The target is a bacterial helix-turn-helix transcriptional regulator. Its binding site here is a largely helical surface, together with the adjoining loops.

Target sequence: MKHQNSVKKIREERLMSKMELARLAGVSAATIDRIERGELCRMETKRKIIFALGYTLADKDKVFLD

Starting antibody Fv: VH: QVQLVQSGAEVKKPGASVKVSCKASGYTGVISLDTWVRQAPGQGLEWMGWIITFNGNKNYAQRLQGRVTMTTDTSTSTAYMELRSLRSDDTAVYYCARRPIPPASSGGEVRYPWGQGTLVTVSS VL: DIQMTQSPSSLSASVGDRVTITCRASQSIDSELNWYQQKPGKAPKLLISAASRLLSGVPSRFSGSGSGTDFTLTISSLQPDDFATYYCQQLYGSYGTFGQGTKLEIK

Residues are numbered sequentially along each chain, not by an antibody convention. All structures and effects on binding described here come from computational prediction, not laboratory measurement. Each step makes replacements in the parent, the best design up to that point, and is compared with it.

Step 1. Carrying heavy-chain N55W, A104I and Y112R, the complex is predicted to be about as stable as the parent's. Heavy-chain Trp55 reaches target Ala25 and Lys48 and hydrogen-bonds to the backbone of Leu24, a residue the asparagine only grazes. Heavy-chain Ile104 keeps the alanine's contacts with target Gly54 and Tyr55 and adds Arg14, while heavy-chain Arg112 bonds to the target Leu15 backbone. The extra contacts bring no evident net benefit, and the parent is retained.

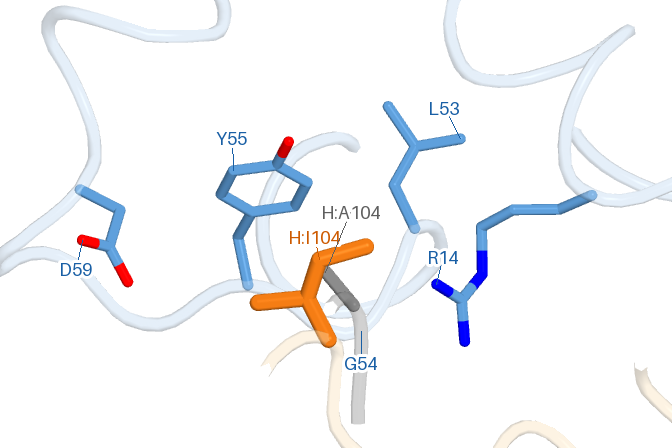
Heavy-chain A104I near target Arg14, Gly54 and Tyr55, with the old side chain gray, the new one orange and target residues blue. Dashes in these pictures mark polar contacts in a single prediction; the text follows the consensus of the predictions, so the two can differ.

Step 2. Under light-chain E32L, predicted binding is worse. The parent's glutamate hydrogen-bonds to target Ser17 and rests against Met19, whereas the variant cannot be placed reliably. A leucine side chain cannot form that bond, which may explain the decline. The replacement is dropped.

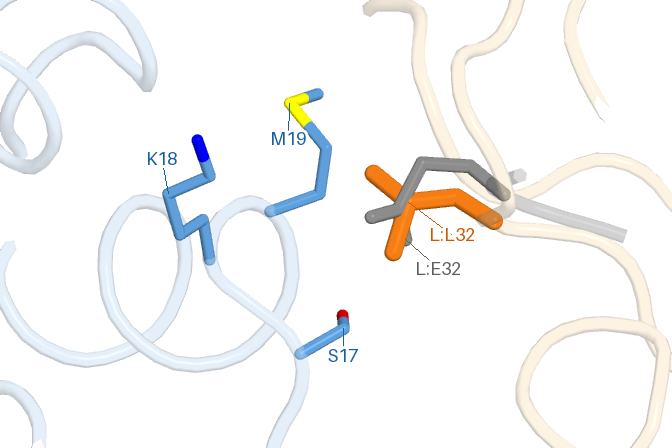
Light-chain E32L, overlaid on the parent's pose, beside target Ser17, Lys18 and Met19.

Step 3. When heavy-chain I101T and light-chain Y92W and G93L are modeled, the complex is destabilized. In the parent, heavy-chain Ile101 lies against target Leu24, and both light-chain positions skim target Met19. Threonine may be too polar for that nonpolar contact, or the larger light-chain residues may crowd their loop, but the variant's pose is uncertain. The parent stands.

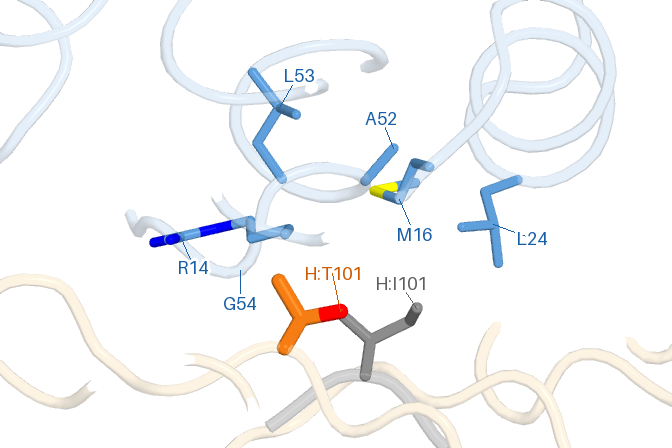
Heavy-chain I101T among target Met16, Leu24 and Leu53.

Step 4. Carrying heavy-chain N55D, R99S and P102Y, the modeled complex appears less stable than the parent's. Heavy-chain Arg99 originally forms a salt bridge with target Glu20, and both it and heavy-chain Pro102 hydrogen-bond with target Arg14. The new arrangement is unresolved; plausibly, serine leaves a gap and removing proline loosens CDR-H3. None of the replacements is kept.

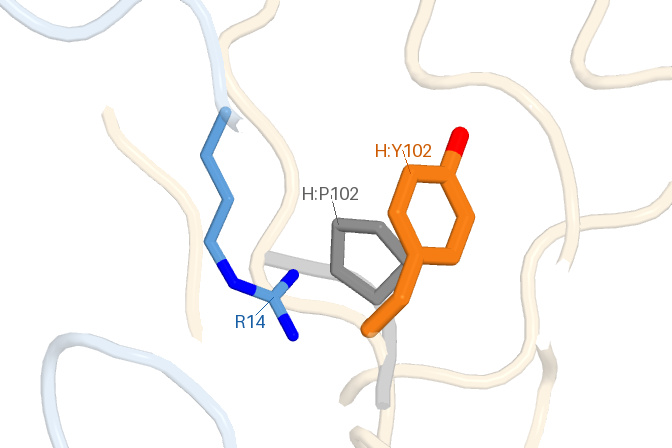
Heavy-chain P102Y next to target Arg14.

Step 5. Under heavy-chain I101V with light-chain E32D and S94D, binding is predicted to be better. Though smaller than isoleucine, heavy-chain Val101 touches target Met16 and Leu53 as well as Leu24, suggesting a closer fit to this hydrophobic patch. Light-chain Asp32 preserves the hydrogen bond to target Ser17 but gives up Met19, and light-chain position 94 makes no consistent contact before or after. The gain cannot be assigned to one replacement, and all three enter the new parent.

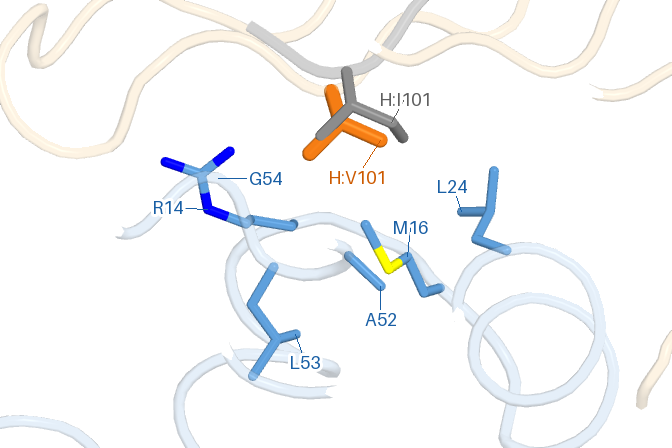
Heavy-chain I101V among target Met16, Leu24 and Leu53.

Step 6. When heavy-chain I31D and V110T and light-chain G93L are modeled, the complex is strongly destabilized. In the parent, heavy-chain Ile31 meets target Phe51, heavy-chain Val110 grazes target Arg14, and the light-chain Gly93 backbone bonds to target Arg23. No dependable pose emerges. A charge beside a phenyl ring and the loss of glycine's flexibility are both possible costs, and the set is discarded.

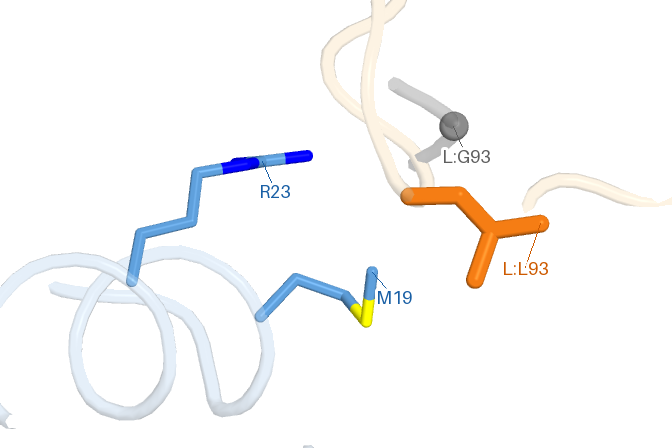
Light-chain G93L, overlaid on the parent's pose, near target Met19 and Arg23.

Step 7. Carrying heavy-chain W50A and N55E and light-chain R53Y, the complex is predicted to be less stable. Alanine removes the broad ring that heavy-chain Trp50 sets against target Arg23. Tyrosine removes the positive charge of light-chain Arg53, which contacts target Glu12 and Leu15 and bonds to the Glu12 backbone. Either loss could matter, although the new contacts are unknown. The parent is unchanged.

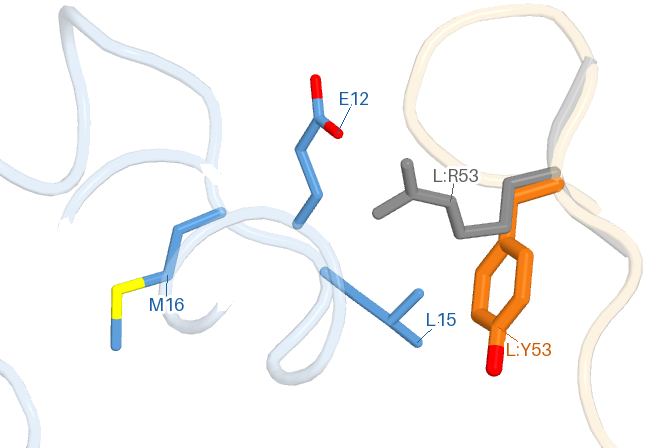
Light-chain R53Y, overlaid on the parent's pose, near target Glu12, Leu15 and Met16.

Step 8. Under light-chain S49W, R53H and Y92V, computed binding is worse. These remove the same arginine, shrink a tyrosine that rests on target Met19, and put a large ring at a framework position bordering target Leu15. Lost packing or crowding may be responsible, but without a trustworthy pose they cannot be distinguished. None is carried forward.

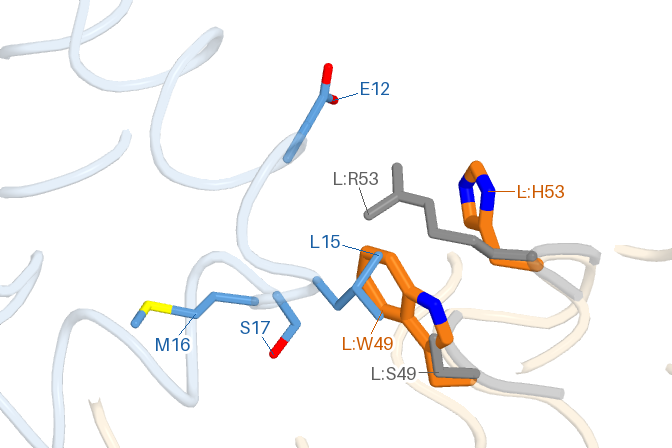
Light-chain S49W and R53H near target Glu12, Leu15, Met16 and Ser17.

Step 9. When heavy-chain I52V is modeled, the complex is stabilized. Valine contacts target Arg23 and Leu24 just as isoleucine does, but its surroundings shift. Heavy-chain Leu33 gains contact with target Leu24, and heavy-chain Asn55 and Asn57 bond to the target backbone at Leu24 and Arg23, respectively. Light-chain Asp32 and Leu91 lose their bonds to target Ser17 and Arg23. Trimming one carbon perhaps lets the heavy chain settle closer to this helix. The variant becomes the parent.

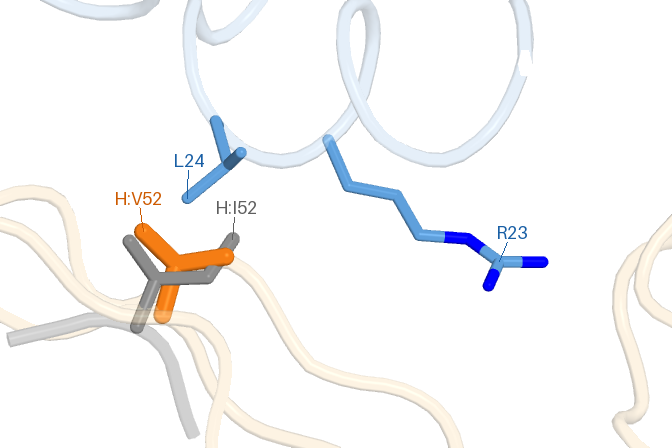
Heavy-chain I52V beside target Arg23 and Leu24.

Step 10. Carrying heavy-chain L33Y and N55I and light-chain Y92I, the modeled complex appears far less stable than the parent's. Heavy-chain Leu33 sits against target Glu20, Arg23 and Leu24, where tyrosine may be too bulky. Isoleucine also cannot reproduce the side-chain hydrogen bond of heavy-chain Asn55. The variant has no well-defined placement and is set aside.

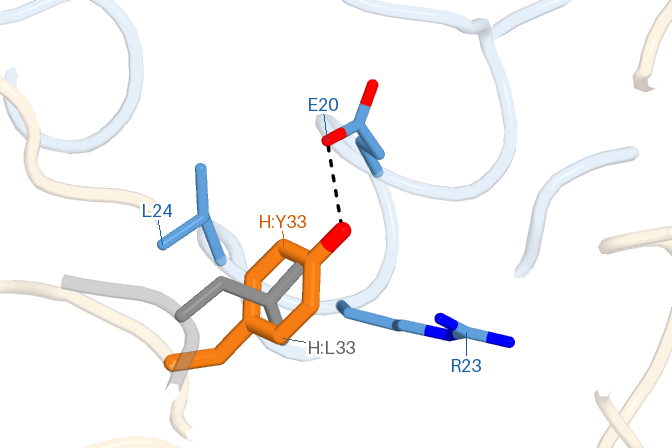
Heavy-chain L33Y facing target Glu20, Arg23 and Leu24.

Step 11. Under light-chain L91W, Y92W and G93R, predicted binding is much worse. In the parent, the first two positions only brush target Met19, while the glycine backbone bonds to target Arg23. Three consecutive large side chains may distort CDR-L3, and the new arginine could repel the target's, though the resulting geometry is uncertain. The parent is kept.

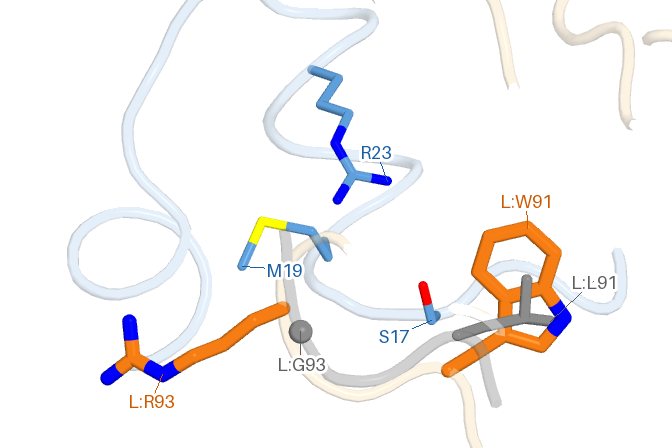
Light-chain L91W and G93R near target Ser17, Met19 and Arg23.

Step 12. When heavy-chain L33E is modeled, the complex is destabilized. Glutamate forms a salt bridge with target Arg23, but it also lies close to the like-charged target Glu20 and gives up the leucine's packing. Light-chain Asp94 loses a backbone bond to target Arg23 as well. The new ion pair apparently does not repay these costs, so leucine stays.

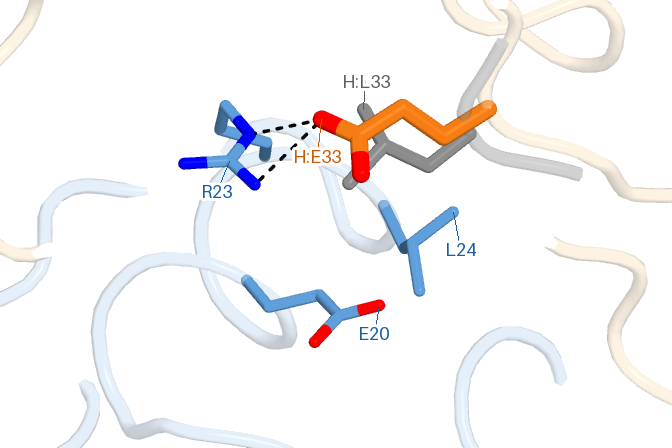
Heavy-chain L33E facing target Glu20, Arg23 and Leu24.

Step 13. Carrying heavy-chain L33F and P103S and light-chain R53Y, the complex is predicted to be far less stable. An aromatic ring again replaces the leucine facing target Glu20, Arg23 and Leu24, and the arginine that bonds to target Glu12 is again removed; the proline has only marginal contacts. With no reliable pose, a size limit at heavy-chain position 33 remains an inference. The set is dropped.

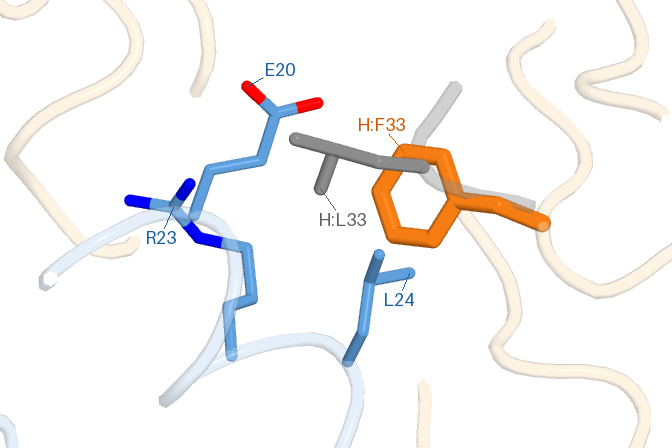
Heavy-chain L33F facing target Glu20, Arg23 and Leu24.

Step 14. Under heavy-chain I31L, F54K and R99L, predicted binding is much better. Heavy-chain position 99 trades a salt bridge with target Glu20 and bonds to the Arg14 and Leu15 backbones for packing against Leu15, Met16 and Glu20. Heavy-chain Tyr112 now hydrogen-bonds to target Glu20, perhaps compensating for the arginine. Heavy-chain Leu31 keeps contact with target Leu24, and neither residue at heavy-chain position 54 engages steadily.

Elsewhere, light-chain Asp30 gains a salt bridge with target Lys18, while nearing the like-charged target Asp33. Heavy-chain Asn55 and Asn57 lose their bonds, and light-chain Arg53 leaves target Leu15. Better nonpolar coverage is a plausible source of the gain, but no replacement is tested alone. All three pass into the new parent.

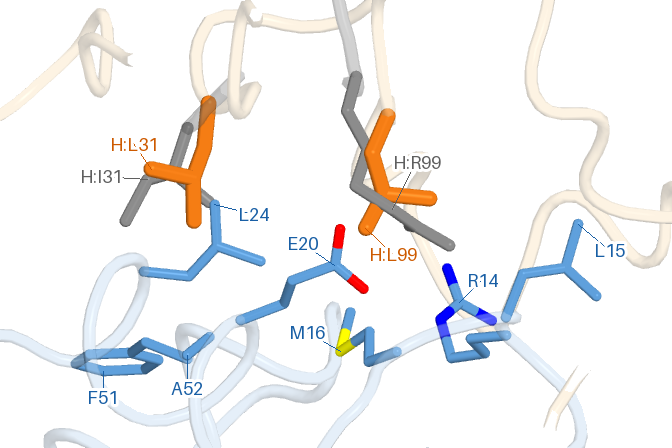
Heavy-chain R99L and I31L with target Leu15, Met16, Glu20, Leu24 and Phe51.

Step 15. When heavy-chain R111S and light-chain L55P and L91I are modeled, the complex is strongly destabilized. Light-chain Pro55 scarcely reaches target Leu15, which the leucine covers, and heavy-chain Leu99 loses that contact too. Light-chain Ile91 keeps its backbone bond to target Ser17 but shifts its packing there from Glu20, while light-chain Asp32 loses a salt bridge with target Arg11. Heavy-chain position 111 remains peripheral. Uncovering target Leu15 probably contributes, and the parent is retained.

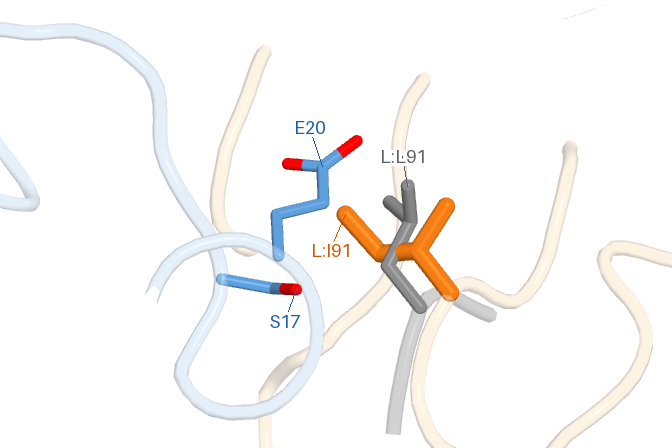
Light-chain L91I beside target Ser17 and Glu20.

Step 16. Carrying heavy-chain S32F, P103F and Y112W, the modeled complex appears far less stable than the parent's. Neither phenylalanine gains substantial contact, and heavy-chain Trp112 stays on target Leu15 but lacks the tyrosine's bond to Glu20. Heavy-chain Leu99 exchanges target Leu15 for Leu24, and heavy-chain Val101 loses target Met16 and Leu53. The added bulk seems to unseat CDR-H3, and the set is not adopted.

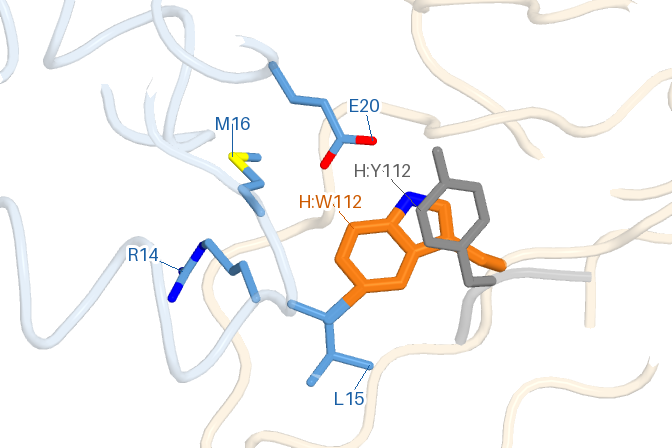
Heavy-chain Y112W near target Arg14, Leu15, Met16 and Glu20.

Step 17. Under heavy-chain L33F and P102I and light-chain D32Y, computed binding is much worse. The replacements enlarge the leucine facing the target helix, remove the proline whose backbone bonds to target Arg14, and eliminate the carboxylate paired with target Arg11. Any could contribute, as the variant's position on the target is unresolved. The parent stands.

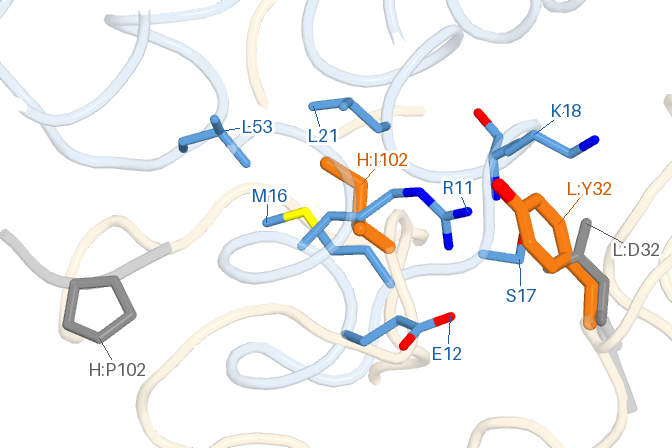
Light-chain D32Y and heavy-chain P102I, overlaid on the parent's pose, with target Arg11, Ser17, Lys18 and Leu53.

The best design overall is that of step 14, which is predicted to bind far better than the start. It carries heavy-chain I31L, I52V, F54K, R99L and I101V, and light-chain E32D and S94D.

Final sequence: VH: QVQLVQSGAEVKKPGASVKVSCKASGYTGVLSLDTWVRQAPGQGLEWMGWIVTKNGNKNYAQRLQGRVTMTTDTSTSTAYMELRSLRSDDTAVYYCARLPVPPASSGGEVRYPWGQGTLVTVSS VL: DIQMTQSPSSLSASVGDRVTITCRASQSIDSDLNWYQQKPGKAPKLLISAASRLLSGVPSRFSGSGSGTDFTLTISSLQPDDFATYYCQQLYGDYGTFGQGTKLEIK

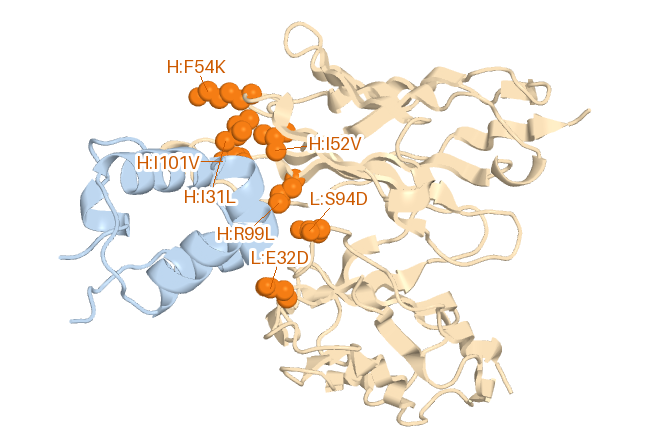
The whole final complex, with the target pale blue, the binder pale orange and side chains that differ from the start as orange spheres.

The predictions favor compact aliphatic side chains at the center of this interface. Heavy-chain Leu99 and Val101 together cover target Leu15, Met16, Leu24 and Leu53, with heavy-chain Val110 and light-chain Leu55 also enclosing target Leu15. Heavy-chain Leu31, Leu33 and Val52 gather around target Leu24, and heavy-chain Trp50 offers a flat ring to target Arg23. Only the valine at heavy-chain position 52 has a predicted benefit shown in isolation.

Around this core, the predictions favor matched polar partners: heavy-chain Tyr112 for target Glu20, light-chain Asp30 and Asp32 for target Lys18 and Arg11, and light-chain Arg53 for the target Glu12 backbone. They also favor preserving the loop shapes that let heavy-chain Pro102 and Ala104 and light-chain Leu91, Gly93 and Asp94 hydrogen-bond through their own backbones.

Single replacements argue against glutamate at heavy-chain position 33 and leucine at light-chain position 32. Combined replacements suggest, less certainly, avoiding aromatic rings at heavy-chain position 33, large new rings in either CDR3, the loss of light-chain Arg53 or Gly93, and changes that uncover target Leu15.